A nanobody against L-serine dehydratase, mutant by mutant

The nanobody covers a patch of L-serine dehydratase from Thermotogae where a strand rich in aromatic residues lies beside loops and charged helical segments. This surface offers backbone for hydrogen bonding, rings to pack against and charges to pair with.

Target sequence: MLLDIIGPAIVGPSSSHTAGMARLGRAFRSLFSGVPNEVRFTLNSPLFATFRGHGTDRALIGGIMGIKEADPKLRESFRIAKEKGIYFTFEEEDMGDLHPNTVRINGSTGELFLSMTGASIGGGSIRITSINDFDTDVSGKYPSFVILNSDIPGALSQIVGEISSSDMNISNLFLSRVDPFRREALCVVELDNEPDESLLSAIKRLQVVKKVSYLERLDSSI

Starting nanobody: QVQLVESGGGLVQPGGSLRLSCAASGFTFSDYSMNWVRQPPGKGLEWVSDIEAIDDYTTYADSVEGRFTIIRDNDKKMVYLQMTSLKTEDTAVYYCARGGDSSKGYYGFTPEGYEGQGTQVTVSS

Predicted complex (target, then binder):
């Protein structure tokens, strides 16, 4: 289709960074398990200086609604979000040494809240570096579980045990915590293949698991 | 103190036309995007249209596209909604609402100030 051939160019001249912004939005959607009623995008100052001219704004809110970077509807993201009653803002912050294309996404629906910080690092690639208070390193190149668990002996082995029992291979695993006194950890498990829903449910049932989100592979152009 | 005062509503037959007005005061009007929202009987608020401060770019809900026109006049600090080809489904209380402040680098969709009295539009045969 002609629009598919020129789709990324419709959303702006820096299409690889715009593609990354849509992927960041979709990652947020997956971690939030839906679409928030209110979203605040805080952009690093270098990105804020150019974001309206390059379609970053439409890509971010469009990704929040599940619109993929090559979809022509991405151009209509503002109208679609407004019709759905989604409130959104774009604000500037000097983020110091962070990547110039860094965005913090704060979304909420009632009492439900999520903060995710990530960057579009070129070539459509992303890096998620913070989820709420937890430092992390998520590329979106693999299907992933993002798990908030109790930071106690045996917690990680229980999580890995469920994944091993499902005959699923782990590509990478990252564990981080904010404060030893909170006894919470964020466990990111990158998988070789897409898991079925039974594995996700099994992880949810573990007593050591407080929350689990599934992040689908984000680097697919489809 | 921010004030938005809506007027121009009334009773009109299907297919008719009506022009709503919103008088703004208490803020630098030309710095803010402006919105029309409506509340149909027994329902929640629906966004209708907005107009940006920077480039006067307009956006419309699908249900009103091609029938409604939003207009701003920075000199008079007014926002208008020109409605044509009205339908019974357009029956609602209409509010204008202030959006984002472009002078501070803020941008987006955060309508506020719809707490005025609104103006009633009734489309009935």
């Amino acid at each position: 289709m002609l629009l598919d051939i020129i789709g990324p160019a419709i959303v702006g001249p820096s299409s690889s960074h715009t593609a990354g912004m849509a992927r960041l939005g979709r990652a947020f959607r997956s971690l939030f398990s839906g679409v928030p009623n209110e979203v605040r995008f805080t952009l690093n100052s270098p990105l804020f200086a150019t974001f309206r001219g390059h379609g970053t704004d439409r890509a971010l809110i469009g990704g929040i609604m599940g619109i993929k970077e090559a979809d022509p509807k991405l151009r209509e993201s503002f109208r679609i979000a407004k019709e759905k009653g989604i409130y959104f803002t774009f604000e500037e912050e000097d983020m110091g040494d962070l990547h110039p294309n860094t965005v913090r996404i704060n979304g909420s629906t009632g009492e439900l809240f999520l903060s995710m910080t990530g960057a579009s690092i070129g070539g459509g690639s992303i890096r998620i570096t913070s989820i709420n208070d937890f430092d992390t390193d998520v590329s979106g190149k693999y299907p992933s579980f993002v798990i908030l668990n109790s930071d106690i002996p045996g917690a990680l082995s229980q999580i890995v045990g469920e994944i091993s029992s499902s005959d699923m291979n782990i590509s990478n695993l990252f564990l981080s915590r904010v404060d030893p006194f909170r006894r919470e950890a964020l466990c990111v498990v990158e998988l070789d293949n897409e898991p079925d829903e039974s594995l996700l449910s099994a992880i949810k049932r573990l007593q050591v698991v407080k929350k689990v989100s599934y992040l689908e592979r984000l680097d697919s152009s489809i | 103190q921010v004030q938005l005062v809506e007027s121009g509503g009334g009773l009109v037959q299907p297919g008719g036309s009506l022009r709503l007005s919103c008088a703004a005061s208490g803020f630098t009007f030309s710095d803010y995007s402006m919105n029309w929202v409506r509340q149909p009987p027994g329902k929640g608020l629906e966004w209708v249209s907005d107009i940006e401060a920077i480039d006067d770019y307009t956006t419309y809900a699908d249900s009103v596209e091609g029938r409604f026109t939003i207009i701003r006049d920075n000199d008079k600090k007014m926002v208008y909604l020109q409605m044509t080809s009205l339908k019974t489904e357009d029956t609602a209380v209409y509010y204008c609402a202030r959006g984002g402040d472009s002078s501070k680098g803020y941008y987006g969709f955060t309508p506020e100030g719809y707490e005025g009295q609104g103006t009633q539009v009734t489309v009935s045969s």

Every structure and binding outcome here is computed, and none is measured. Residues are numbered sequentially along each chain, without an antibody numbering scheme.

At the start, the binder's third hypervariable loop, CDR3, runs along the target strand from Y87 to F90, while binder W47, D50, A61 and D62 meet the target helix bearing K82 and E83. Each mutant is made from the best binder so far, the incumbent, and compared with it.

The first mutant changes G to K at position 108, a CDR3 glycine that grazes target F88 and T89. For this mutation, predicted binding is lower. The binder can no longer be placed reliably, perhaps because a long, charged side chain has little room so near the strand.

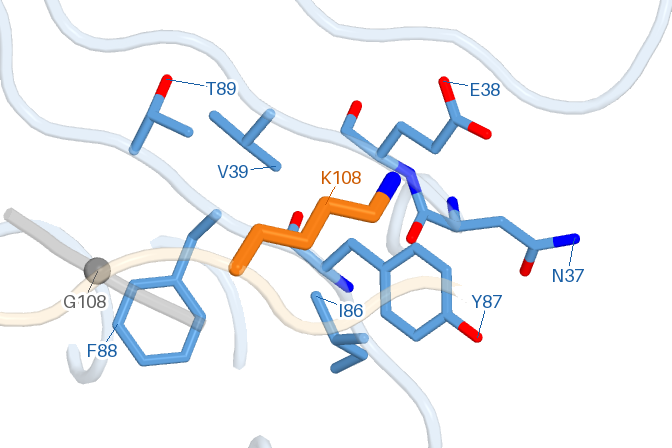
G to K at position 108 near target Y87, F88 and T89, overlaid on the earlier pose, with the old side chain gray, the new one orange and target residues blue. Dashes in these pictures mark polar contacts in a single prediction; the text counts only contacts that most of the models share.

Next come T to Y at position 59 and G to Y at position 105. The threonine lightly touches target K82, and the glycine brushes target F48 and F90. The predicted affinity, set against the incumbent, comes out behind. No dependable pose emerges; either added ring might crowd the interface.

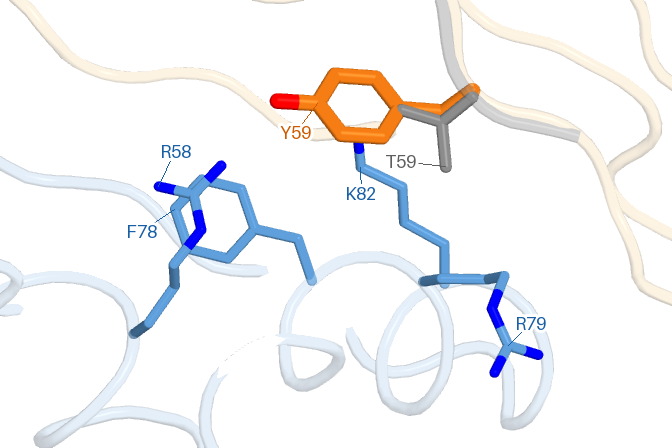
T to Y at position 59, overlaid on the earlier pose near target R58, F78, R79 and K82.

F to R at position 109 replaces a ring that rests against target K82, I86, Y87 and F88, in a residue whose backbone hydrogen-bonds to that of F88. Once this mutation is made, the binder is expected to grip more loosely than the incumbent does. Its placement becomes uncertain. Arginine probably suits this site poorly, bringing positive charge to nonpolar groups and a lysine.

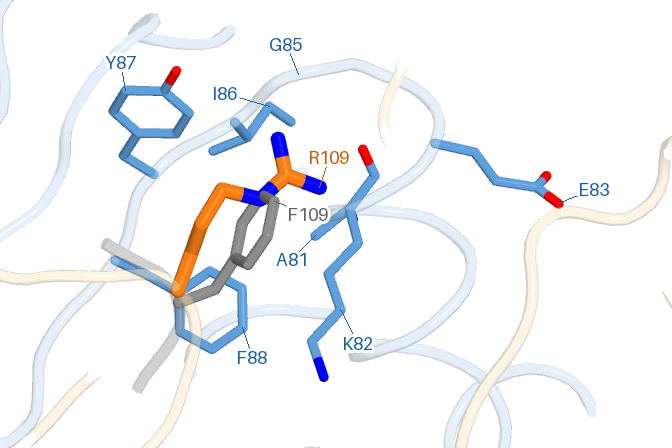
F to R at position 109, overlaid on the earlier pose beside target K82, I86, Y87 and F88.

Let's talk about D to N at position 50, where the aspartate lies against target K82 and forms a salt bridge with it. The mutation is predicted to hurt binding, and the model settles on no clear pose. Asparagine keeps the shape but loses the charge, so it may give up the bridge with nothing in return.

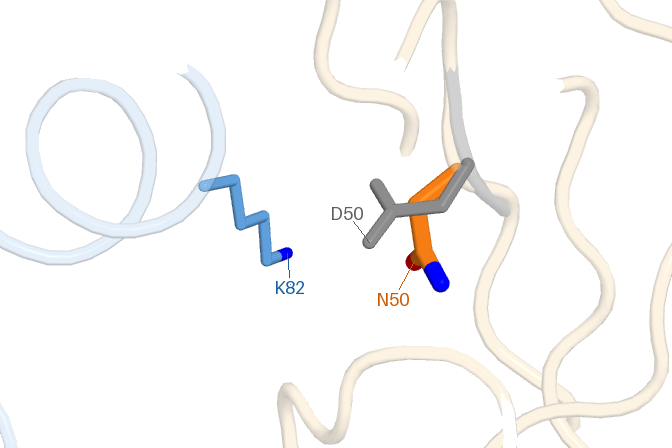
D to N at position 50, overlaid on the earlier pose beside target K82.

The next mutant pairs Y to E at position 57 with Y to K at position 106. The first tyrosine just reaches target R58, and the second leans on target E91. For this pair, predicted binding is much higher, and the mutant becomes the incumbent. Binder E57 forms a salt bridge with target R58, while binder K106 keeps the contact with target E91 and adds a salt bridge to it. Complementary charge is a plausible reason, though neither mutation can take the credit alone.

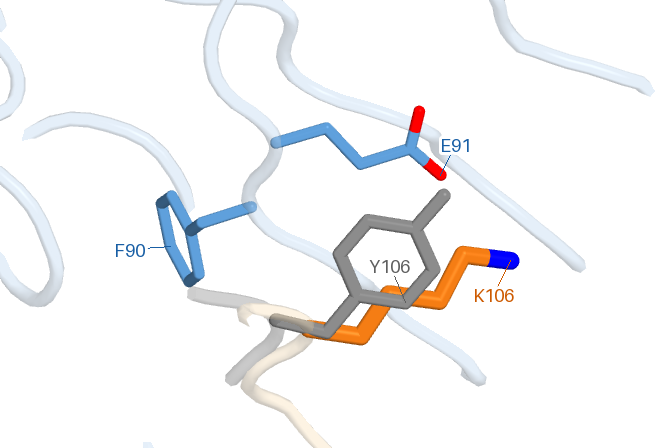
Y to K at position 106 beside target F90 and E91.

G to A at position 105, the glycine near target F48 and F90, now accompanies K to Y at position 106, the lysine paired with target E91. This variant's computed affinity comes out far behind the incumbent's. There is no trustworthy pose to inspect, so the lost charge, the added methyl group or both could be responsible.

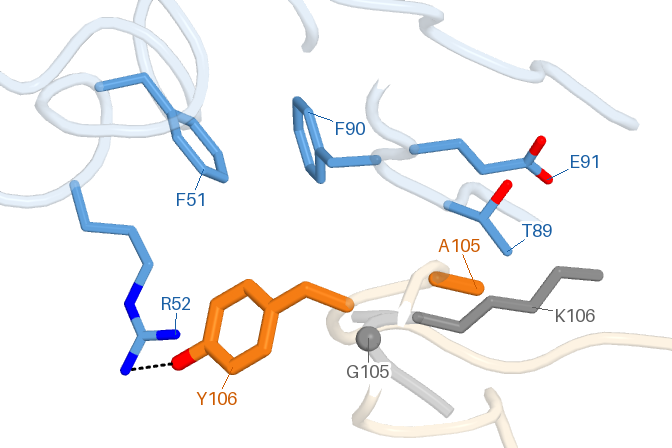
K to Y at position 106 and G to A at position 105, with target F51, R52, F90 and E91.

D to W at position 50 again replaces the salt-bridge partner of target K82. With this mutation made, the binder is predicted to hold the target far more loosely. It finds no convincing placement, and the bulky indole may simply not fit against the helix.

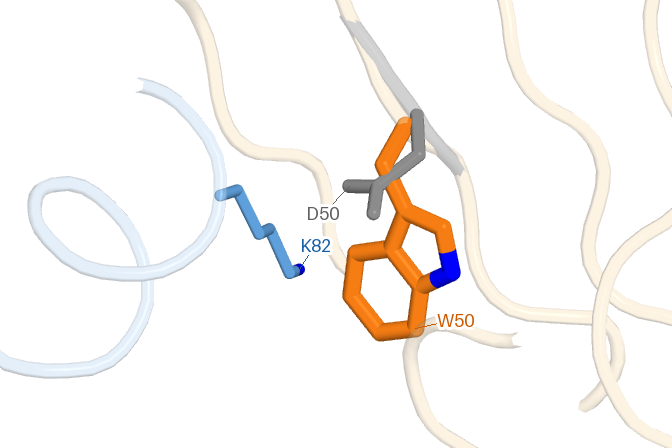
D to W at position 50, overlaid on the earlier pose beside target K82.

Consider G to A at position 105 with T to N at position 110. The glycine skims target F48 and F90, and the threonine skims target Y87, F88 and T89. The pair hurts predicted binding. Both new residues keep those light contacts, and the alanine also brushes target E91 and E92. Elsewhere, binder W47 gains packing against target R79 while binder D50 loses its packing against target K82, suggesting that small loop changes can spread across the interface.

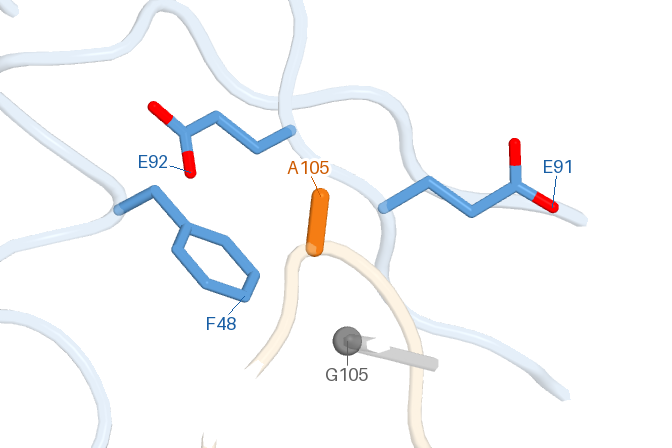
G to A at position 105 near target F48, E91 and E92.

Another mutant combines K to Y at position 106, the partner of target E91, with T to D at position 110, which sits lightly on the target strand. For this combination, modelled binding is much lower, and the pose is unresolved. Removing a positive charge and adding a negative one may be unfavorable near target E91.

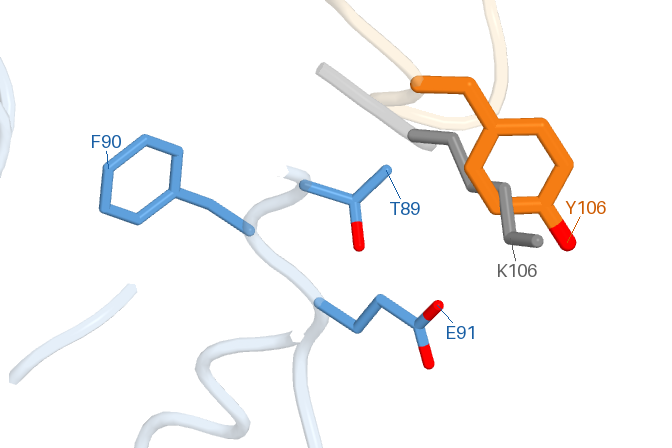
K to Y at position 106, overlaid on the earlier pose near target T89, F90 and E91.

P to A at position 111 and Y to F at position 114 both concern target Y87, which the proline presses against and the tyrosine only grazes. Set against the incumbent, the predicted affinity comes out behind. Binder A111 still meets that ring, binder F114 has no lasting contact, and binder G105 gains a backbone hydrogen bond with target E92. Thinner coverage of the ring may outweigh the new bond.

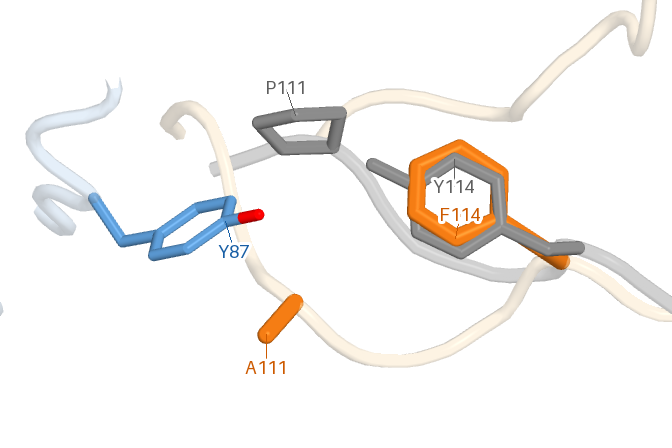
P to A at position 111 and Y to F at position 114 near target Y87, with the old binder overlaid on the new pose.

Now K to Y at position 106 comes with P to L at position 111, replacing the lysine bridged to target E91 and the proline on target Y87. Once both are made, the binder is expected to grip far more tightly, and this mutant becomes the incumbent. Binder Y106 lies against target T89, and binder L111 against target Y87. Leucine may cover the ring better than proline or alanine. Since the same tyrosine appears in two much poorer mutants, its effect may depend on its neighbors; the bridge to E91 is evidently dispensable here.

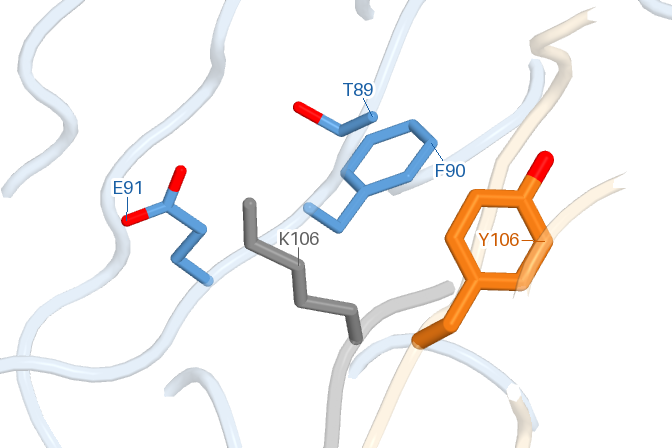
K to Y at position 106 beside target T89, F90 and E91.

Let's turn to D to E at position 31 with G to A at position 105, neither of which steadily contacts the target in the incumbent. Together they are predicted to hurt binding badly. Binder E31 still makes no steady contact, binder A105 grazes target R52, and the binder shifts on the target. The loop may need glycine's flexibility, although no mutant changes position 105 alone.

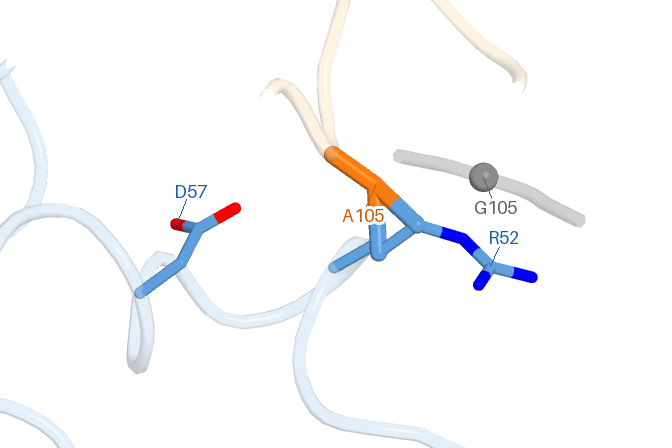
G to A at position 105 near target R52 and D57, with the old binder overlaid on the new pose.

D to T at position 50 replaces the aspartate that still packs and pairs with target K82. For this mutation, predicted binding is higher, making it the incumbent. The threonine hardly touches K82 and the salt bridge is gone, so the contacts do not explain the gain. A compact, branched side chain may fit better than aspartate, asparagine or tryptophan, though the last two are tested on different incumbents.

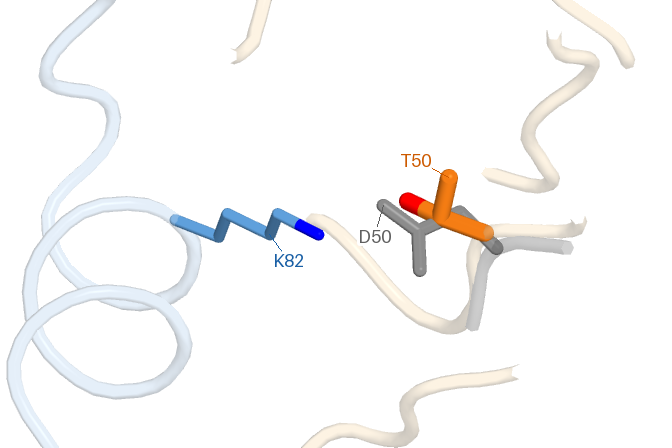
D to T at position 50 beside target K82.

F to I at position 109 alters the residue nestled against target K82, Y87 and F88 and backbone-bonded to F88. Its computed affinity comes out far behind the incumbent's, with no reliable pose. As arginine also fares poorly here, the site seems to favor a flat ring, and hydrophobicity alone appears insufficient.

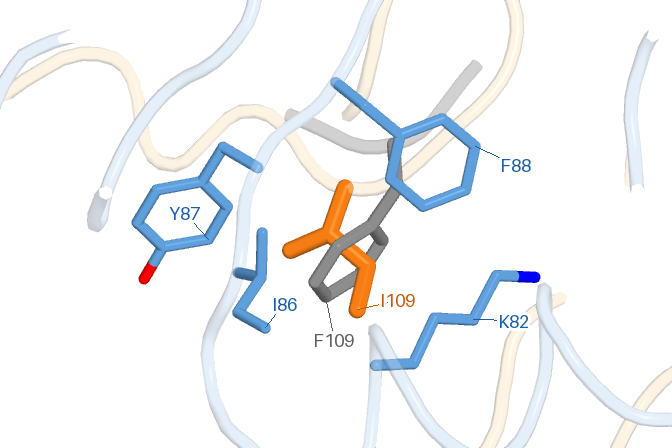
F to I at position 109, overlaid on the earlier pose beside target K82, I86, Y87 and F88.

Y to F at position 107 removes only a hydroxyl. The tyrosine sits among target F51, R52, D57, F78 and F90, hydrogen-bonds to target D57 and R58, and pairs its backbone with that of F90. After this mutation, the binder is predicted to grip far more loosely. Phenylalanine keeps the backbone bond and the packing with target F51, R52 and F90, but loses the other contacts. The hydroxyl's hydrogen bonds probably also help seat the ring.

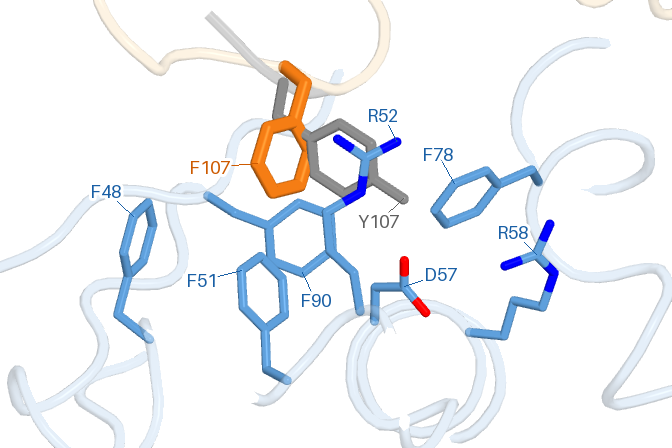
Y to F at position 107 among target F51, R52, D57, R58, F78 and F90.

Take T to D at position 50 with L to P at position 111, where the threonine brushes target K82 and the leucine rests on target Y87. The pair greatly hurts predicted binding. Aspartate regains its packing and salt bridge with K82, proline still meets Y87, and binder T59 gains contact with target R79. The loss is larger than the earlier gain at position 50 alone, which suggests that leucine contributes too.

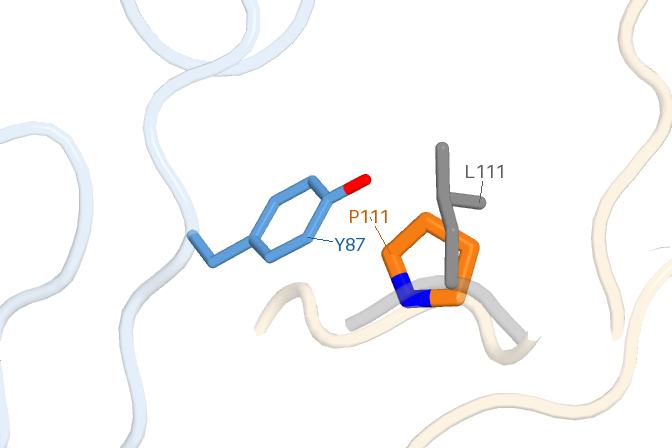
L to P at position 111 beside target Y87.

The best design overall carries Y to E at position 57, P to L at position 111 and D to T at position 50, with position 106 back at tyrosine. It is predicted to bind far better than the start, through a confidently modelled interface.

Final nanobody: QVQLVESGGGLVQPGGSLRLSCAASGFTFSDYSMNWVRQPPGKGLEWVSTIEAIDDETTYADSVEGRFTIIRDNDKKMVYLQMTSLKTEDTAVYYCARGGDSSKGYYGFTLEGYEGQGTQVTVSS

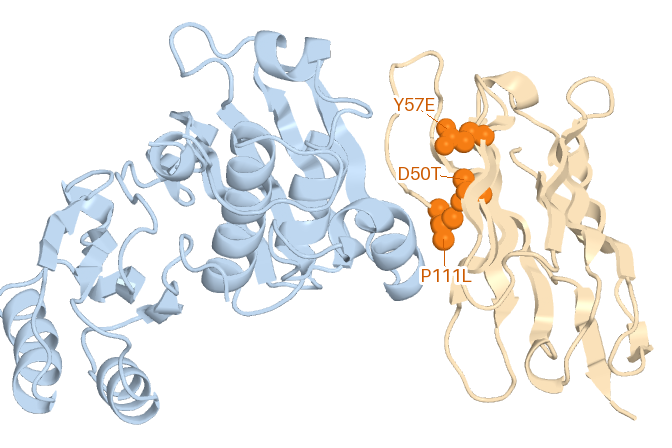
The whole final complex, with the target pale blue, the binder pale orange and side chains that differ from the start as orange spheres.

For this target, the predictions favor a CDR3 that pairs its backbone with target F88 and F90 and presents aromatic anchors: tyrosine at binder position 107, hydrogen-bonded to target D57 and R58, and phenylalanine at 109, against target K82, Y87 and F88. They also favor leucine at 111 over target Y87 and a compact threonine at 50, while binder W47, T59 and D62 hold the target helix at R79, K82 and E83. Glutamate at binder position 57 is less certain, since it arrives with another mutation and its salt bridge is not among the final design's main contacts.

The predictions disfavor losing the hydroxyl at 107 or the ring at 109, lysine at 108, and asparagine or tryptophan at 50. Every mutant that replaces glycine 105 also falls behind, though always with a second mutation. On this surface, well-fitted side chains appear to matter more than keeping every salt bridge.